# Mutating a minibinder against a Brevibacterium YlxR domain-containing protein

The target is a YlxR domain-containing protein from Brevibacterium.

Target sequence: MVSSNSAPERMCIGCRARAPQNDLLRLVLQTEPLRIAVDEDRALPGRGAWIHPQADCLEKAVKKSAFAAAFKQRIPRSAYEDHGKWLQKMDNK

Starting binder, a 69-residue minibinder: PMEEYIRIFEELMKNQPKEIREEARRELEKAKSLDEAINVPRNIFNKNPQLFSVLLQHLMIAQERGLIQ

In silico complex, binder last:
């Protein structure tokens, strides 16, 4: 018997291949301020976009303006400057 | 132009935790050619997916400056 427990499939906005969502990062466009946030726990509200955590897929997404298409609006550079909890892993004692 | 690509990455790394800055420095020191050095940002990201926003920012700046197609 093979495993019957699998994550839903999503399409990567970079390469456009379908993959189990566990293979992908979920990105959410937050407002006020407008920011692209990595939804690590998949709990953030709002429209989600999915992408392989691979440089090739990020490059394709940037070249094709895939974030604007996925979120249905123009995305200013400031929205890509997310320094949230992903960038604050340093734990100084 | 490829030197500038790497310089942008180095500037972005200045804002990162010490562990990440040191990893980036070590990877750049190990690069034996410019071709190897331009892959360092990709290598850092592949080992540290929490840096997604940093790589995305790097690519956006590089695109604006005509450094990537």
């Amino acid at each position: 018997m093979v495993s019957s427990n699998s994550a839903p499939e999503r399409m990567c906005i970079g390469c456009r291949a379908r993959a189990p969502q566990n293979d992908l990062l979920r990105l959410v466009l937050q407002t006020e301020p407008l920011r692209i946030a990595v939804d690590e726990d998949r709990a953030l509200p709002g429209r989600g976009a999915w992408i392989h955590p691979q440089a090739d897929c990020l490059e394709k997404a940037v070249k094709k303006s895939a974030f604007a298409a996925a979120f249905k609006q123009r995305i200013p550079r400031s929205a890509y400057e997310d320094h949230g909890k992903w960038l604050q892993k340093m734990d100084n004692k | 132009p490829m030197e500038e690509y790497i310089r942008i990455f180095e500037e972005l790394m200045k804002n990162q935790p010490k562990e990440i800055r040191e990893e980036a420095r070590r990877e750049l020191e190990k690069a034996k050619s410019l071709d190897e050095a331009i892959n360092v940002p990709r290598n850092i990201f592949n080992k540290n997916p929490q840096l997604f926003s940093v790589l995305l920012q790097h690519l956006m700046i590089a695109q604006e400056r005509g450094l990537i197609q």

All structures and binding outcomes here are computational predictions, and none has been measured.

1. Is the predicted effect of F52Y, Q57S and L59Y together enhancing, neutral or detrimental? Detrimental. The binder's Phe52 lies among the target's Leu25, Leu27, Val38, Ile51, Leu58 and Phe67, whereas Tyr52 keeps only Leu25 and Val38. Ser57 trades packing on target Glu81 for a hydrogen bond to the backbone of Tyr80, and Tyr59 keeps the leucine's partners. The binder also shifts, bringing its Arg65 near the like-charged target Arg77. A hydroxyl may suit that oily patch poorly, but no single mutation can be blamed. The starting binder remains the working design.

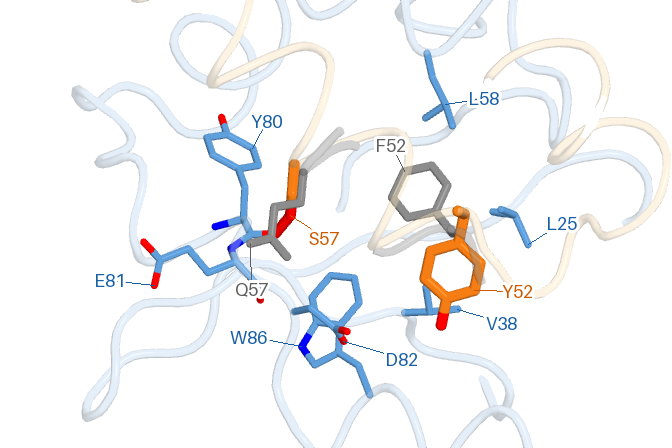
F52Y and Q57S near target Leu25, Val38, Leu58, Tyr80 and Glu81, with old side chains gray, new ones orange and target residues blue. Here and below, any dashes link polar atoms that lie close in one sampled model; a bond that most other predictions lack is treated as absent in the text.

2. Could Q63R boost binding to the target? No, predicted binding stays about level. Like the glutamine, the binder's Arg63 packs against target Val62 and hydrogen-bonds to its backbone. It adds a hydrogen bond to target Ser65, perhaps worth little where water competes for the same groups. Gln63 stays.

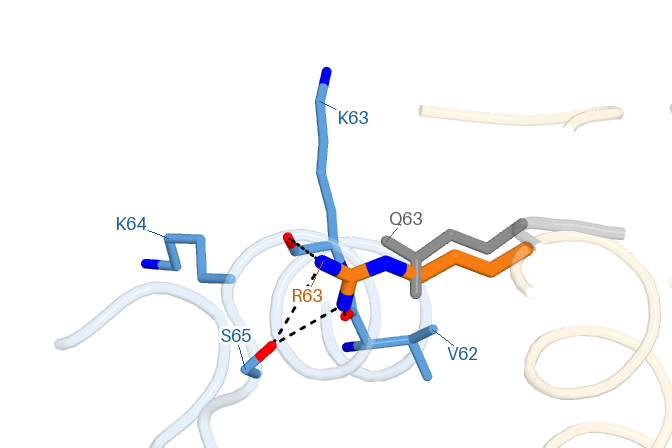
Q63R beside target Val62, Lys63 and Ser65.

3. What does L51A do to binding? It is predicted to impair it severely. Leu51, in a binder loop, only grazes target Leu87, yet the alanine mutant cannot be placed reliably on the target. So light a contact does not explain the loss. The leucine may support the binder's own shape, and it is kept.

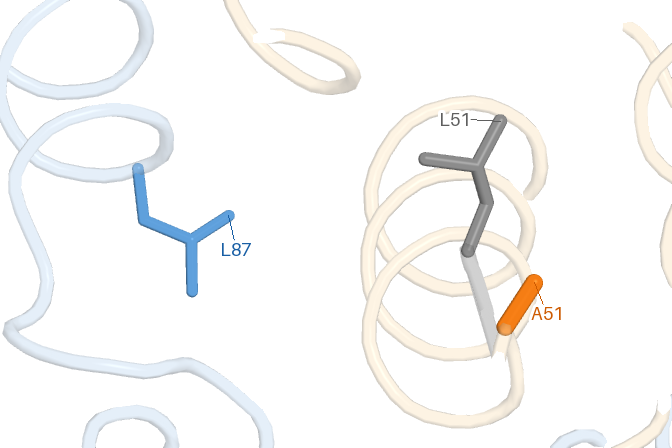
L51A with target Leu87.

4. Does the mutant with P49L, Q50L and Q57R retain less predicted affinity than the working design? Yes, far less. Originally the binder's loop residues Pro49 and Gln50 brush target Pro53 and Leu87 respectively, and its Gln57 rests on target Glu81. The mutant has no dependable bound structure to compare. Losing a proline might loosen the loop, but the cause is unresolved, and the mutations are dropped.

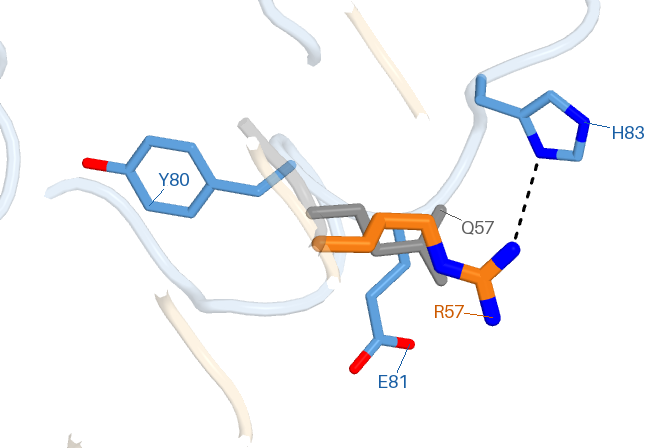
Q57R near target Tyr80, Glu81 and His83.

5. Is L59Q an improvement over the working design? No, it is predicted to be on par. The binder's Leu59 lies against target Leu58, Glu59 and Val62, and glutamine gives up Val62. Meanwhile binder Arg42 gains packing on target Glu59, and binder Pro49 on target Pro53. The position seems to tolerate a polar side chain, but Leu59 stays.

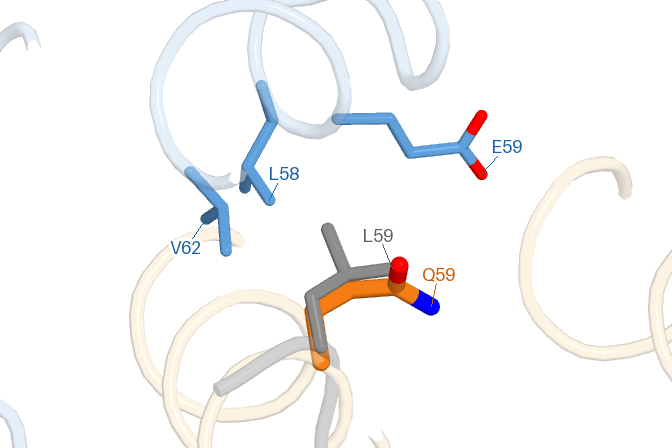
L59Q against target Leu58, Glu59 and Val62.

6. How should we class the predicted effect of S53H on affinity? As enhancing. Ser53, in the binder's fourth helix, hardly reaches target Tyr80. Histidine hydrogen-bonds to the backbone of target Ile36 and packs against Glu81 and Asp82. Elsewhere, binder Phe45 gains target Leu58, while binder Phe52 loses target Ile51. The larger polar ring probably helps by spanning a gap that serine cannot. This mutant becomes the working design.

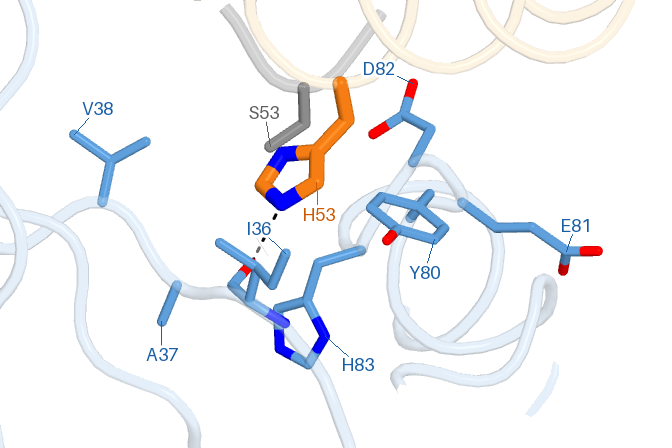
S53H among target Ile36, Tyr80, Glu81 and Asp82.

7. Could K18E strengthen the interaction? No, binding is expected to stay much the same. Neither lysine nor glutamate at this spot in the binder's second helix makes lasting contact with the target, which probably explains why reversing the charge matters so little. Lys18 stays.

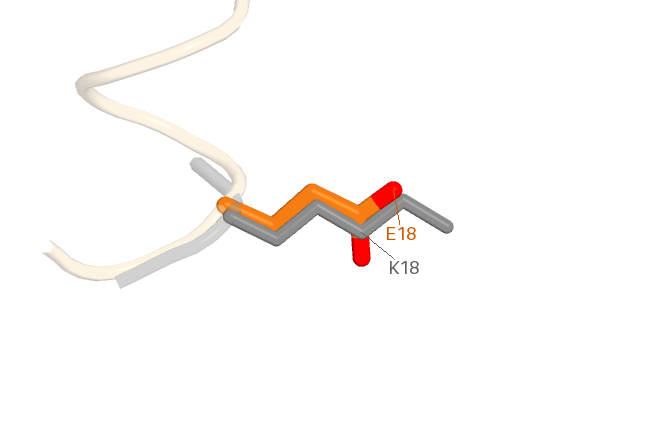
K18E, with the old binder laid onto the new pose and no target residue close enough to draw.

8. What happens to binding with F45W? It is predicted to weaken. Phe45, in the binder's third helix, packs on target Pro53, Gln54, Ala55 and Leu58. Tryptophan meets the same residues, and binder Leu56 even gains contact with target Leu58, so the contacts do not explain the decline. The bulkier ring may fit less comfortably. Phe45 is kept.

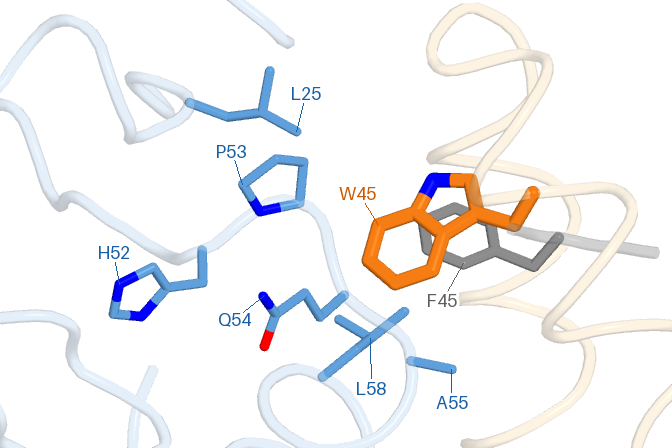
F45W against target Pro53, Gln54, Ala55 and Leu58.

9. Does the L55I mutant hold less predicted affinity than the working design? No, about the same. The binder's Leu55 touches target Ala55 and Leu58, while isoleucine, equally oily but branched nearer the backbone, touches only Leu58. The contact with the alanine seems dispensable here. Leu55 stays.

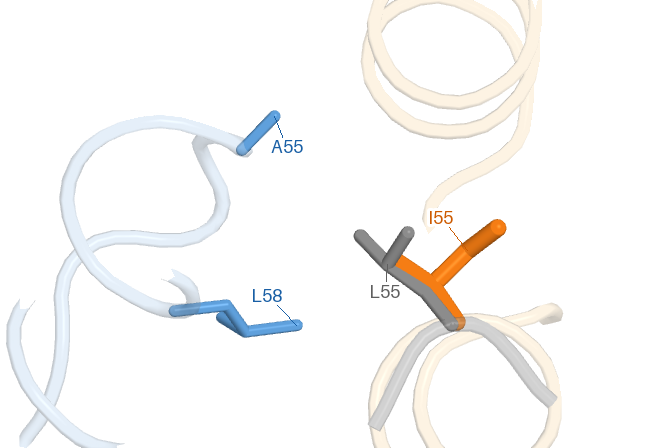
L55I beside target Ala55 and Leu58.

10. Is P41I a step up from the working design? Yes, a predicted improvement. Neither residue at binder position 41 keeps steady contact with the target, and binder Gln63 actually loses its hydrogen bond and packing with target Val62, so contacts do not account for the gain. Proline lacks the backbone NH that helices use for hydrogen bonding. Replacing it may therefore steady the third helix, which carries Arg42 and Phe45. Ile41 joins the working design.

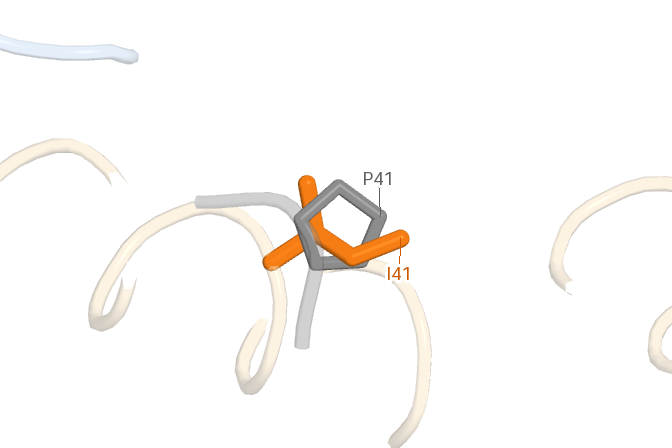
P41I, with no target residue close enough to draw.

11. Are E29S, L55H and Q63R together predicted to be enhancing, neutral or detrimental? Strongly detrimental. Binder position 29 stays clear of the interface, and His55 keeps the leucine's partners, target Ala55 and Leu58. Arg63 packs on target Lys63 and hydrogen-bonds to its backbone, where the glutamine only skimmed the surface. However, binder Phe45 loses target Pro53, Gln54 and Ala55, which plausibly costs more than the new bond returns. None of these mutations is adopted.

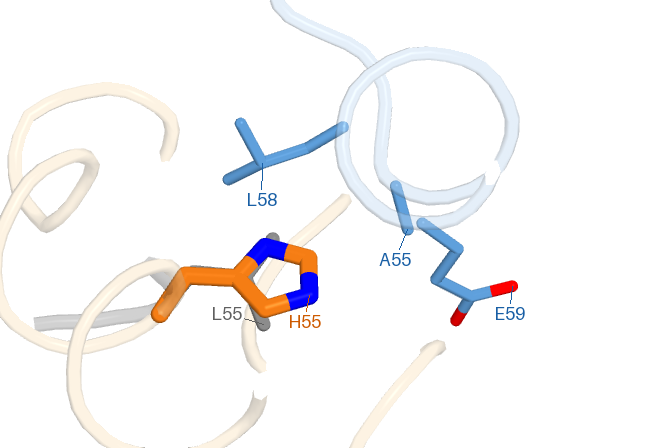
L55H near target Ala55, Leu58 and Glu59.

12. Could Q63R alone boost binding, now that His53 and Ile41 are in place? No, predicted binding again stays level. The binder's Gln63 lightly touches target Val62 and Lys63, and arginine packs on Lys63 to no evident benefit. This mutation alone thus does not reproduce the previous mutant's loss. The working design is unchanged.

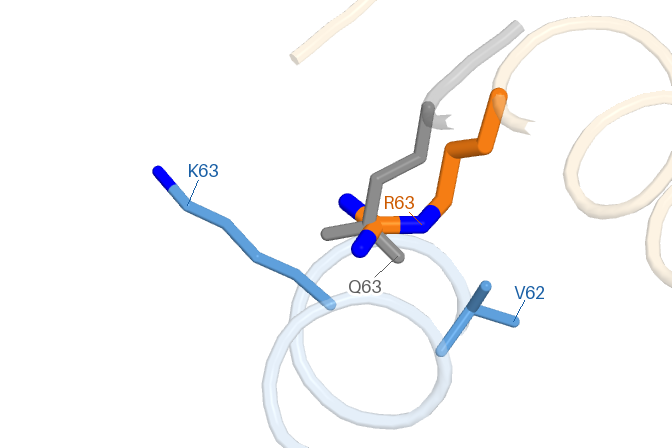
Q63R beside target Val62 and Lys63.

13. What does L55H do by itself? It sharply impairs predicted binding. The binder's His55 again sits on target Ala55 and Leu58, and binder Phe45 again loses target Pro53, Gln54 and Ala55. New packing of binder Asn46, His53 and Glu64 on target Ala55, Val38 and Arg77, respectively, does not compensate. In this background, a histidine pressed against the target appears to dislodge Phe45. Leu55 is kept.

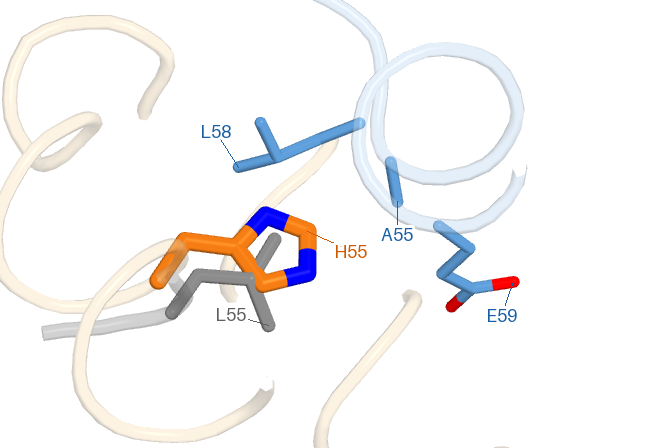
L55H against target Ala55, Leu58 and Glu59.

14. Does the mutant with F9Y, L55H and Q63R retain less predicted affinity than the working design? No, it holds more. Position 9, in the binder's first helix, has no steady target contact with either ring, and Arg63 packs on target Lys63. This time His55 only grazes target Leu58, and binder Phe45 keeps its partners. Binder Pro49, Phe52 and Leu56 gain packing on target Pro53, Phe67 and Leu58, respectively. Tyr9 may adjust the fold so that the histidine sits out of the way, but F9Y is never tested alone, so the credit belongs to the combination. All three mutations enter the working design.

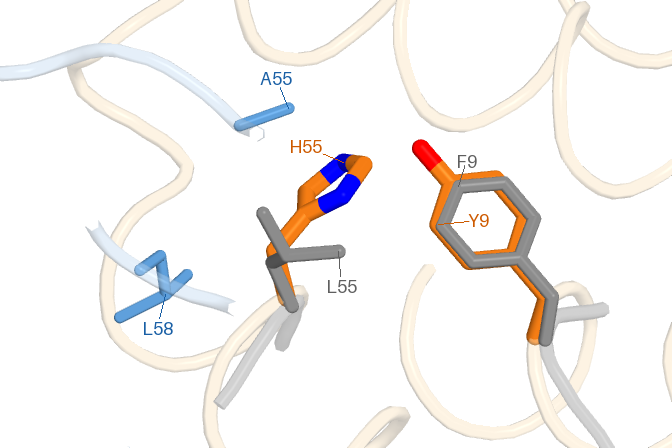
L55H and F9Y, shown with target Ala55 and Leu58.

15. Is E64V an improvement over the working design? No, it is predicted to be a long step backward. The binder's Glu64 forms a salt bridge with target Arg77, and valine can touch the arginine but cannot pair with its charge. Binder His55 also settles back onto target Ala55 and Leu58, while binder Leu56 loses Leu58. The missing salt bridge is the likeliest cause, perhaps compounded by this repacking. Glu64 stays.

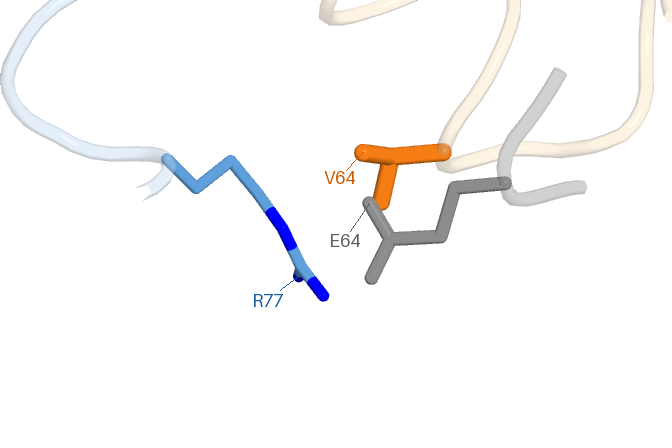
E64V facing target Arg77.

16. Does N15H count as enhancing, neutral or detrimental to predicted affinity? Neutral. Position 15 lies in a binder loop, where neither asparagine nor histidine engages the target consistently, so there seems little to gain or lose. Asn15 stays.

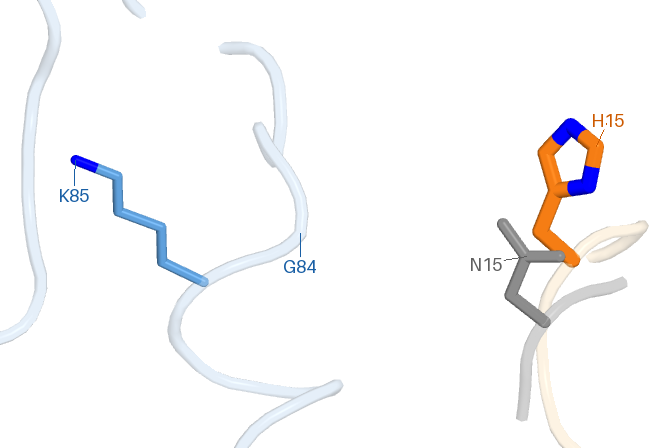
N15H with target Gly84 and Lys85.

17. Could F52Y, L56F and Q57M together tighten binding? No, predicted binding falls steeply. In the working design, Phe52 occupies the target's hydrophobic patch, Leu56 lies against target Leu58, Phe67 and Tyr80, and Gln57 rests on target Tyr80 and Glu81. No trustworthy bound arrangement emerges for the mutant. Enlarging two side chains that share target partners may crowd the patch, though the individual effects cannot be separated. The mutations are discarded.

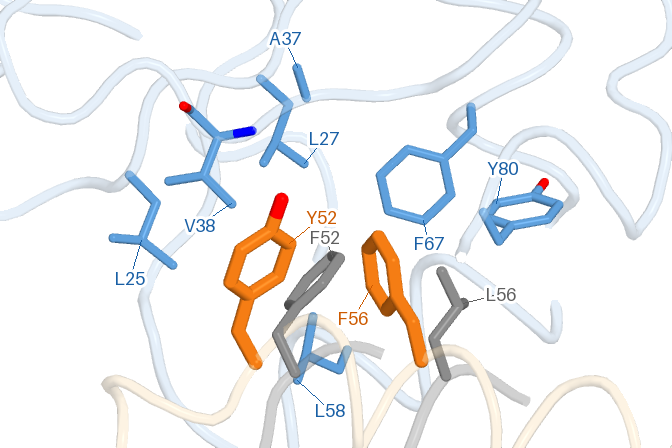
F52Y and L56F among target Leu25, Leu27, Val38, Leu58, Phe67 and Tyr80.

18. What does F52I do to binding? It leaves predicted binding about unchanged. The binder's Phe52 reaches target Leu25, Leu27, Val38, Leu58 and Phe67, whereas isoleucine keeps only Leu27 and Leu58. Binder Met60 gains packing on target Arg77. Since so much contact goes at no clear cost, hydrophobic character may matter more here than an aromatic ring. Phe52 is retained.

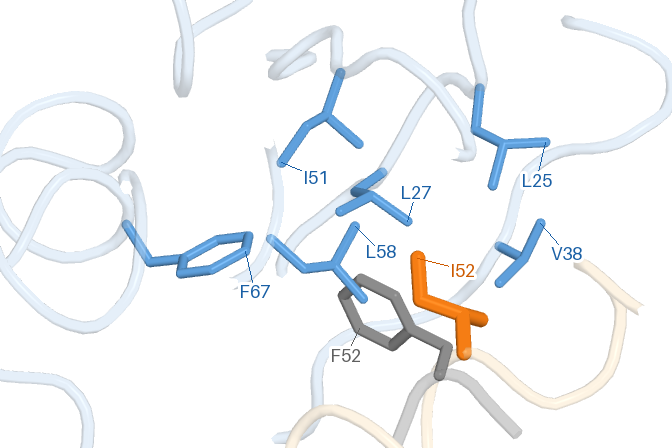
F52I among target Leu25, Leu27, Val38, Leu58 and Phe67.

The best design overall is mutant 14, which carries F9Y, P41I, S53H, L55H and Q63R. It is predicted to bind far better than the starting binder, and its interface is modelled with confidence.

Final sequence: PMEEYIRIYEELMKNQPKEIREEARRELEKAKSLDEAINVIRNIFNKNPQLFHVHLQHLMIARERGLIQ

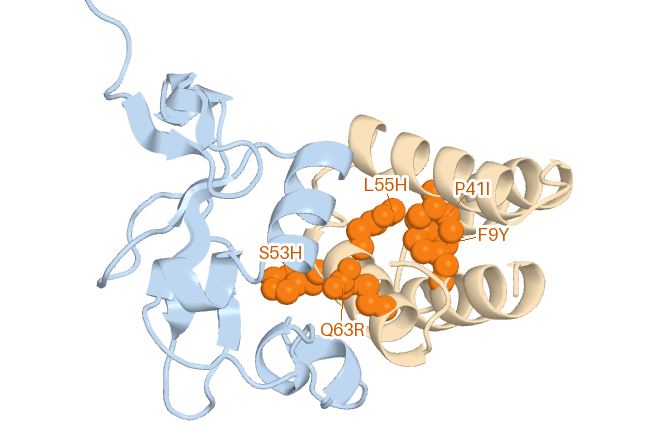
The whole final complex, with the target pale blue, the binder pale orange and side chains that differ from the start as orange spheres.

So what does this target want from a binder? The predictions favor a hydrophobic center on the binder's fourth helix. Phe52 and Leu56 cover the patch around target Leu27, Leu58 and Phe67, with Leu59 and Met60 extending the cover to target Val62. Isoleucine is tolerated at position 52, and glutamine at 59. From the third helix, the predictions prefer phenylalanine to tryptophan at position 45, seated on target Pro53, Gln54, Ala55 and Leu58.

Around that center they favor matched polar groups: an acid at binder position 64 for target Arg77, and histidine at 53 to reach the backbone of target Ile36. Binder Arg42 also pairs with target Asp56 and Glu59, though it is never varied. Positions 15, 18 and 63 are indifferent to the substitutions tried.

Residues with little target contact matter too, as the predictions favor isoleucine over proline at binder position 41 and leucine over alanine at 51. They argue against losing the charge at 64 or unseating Phe45, and suggest caution with Tyr52, which appears only in combinations that fare worse. His55 is favored only in the company of both Tyr9 and Arg63, and otherwise leucine or isoleucine is the safer predicted choice there.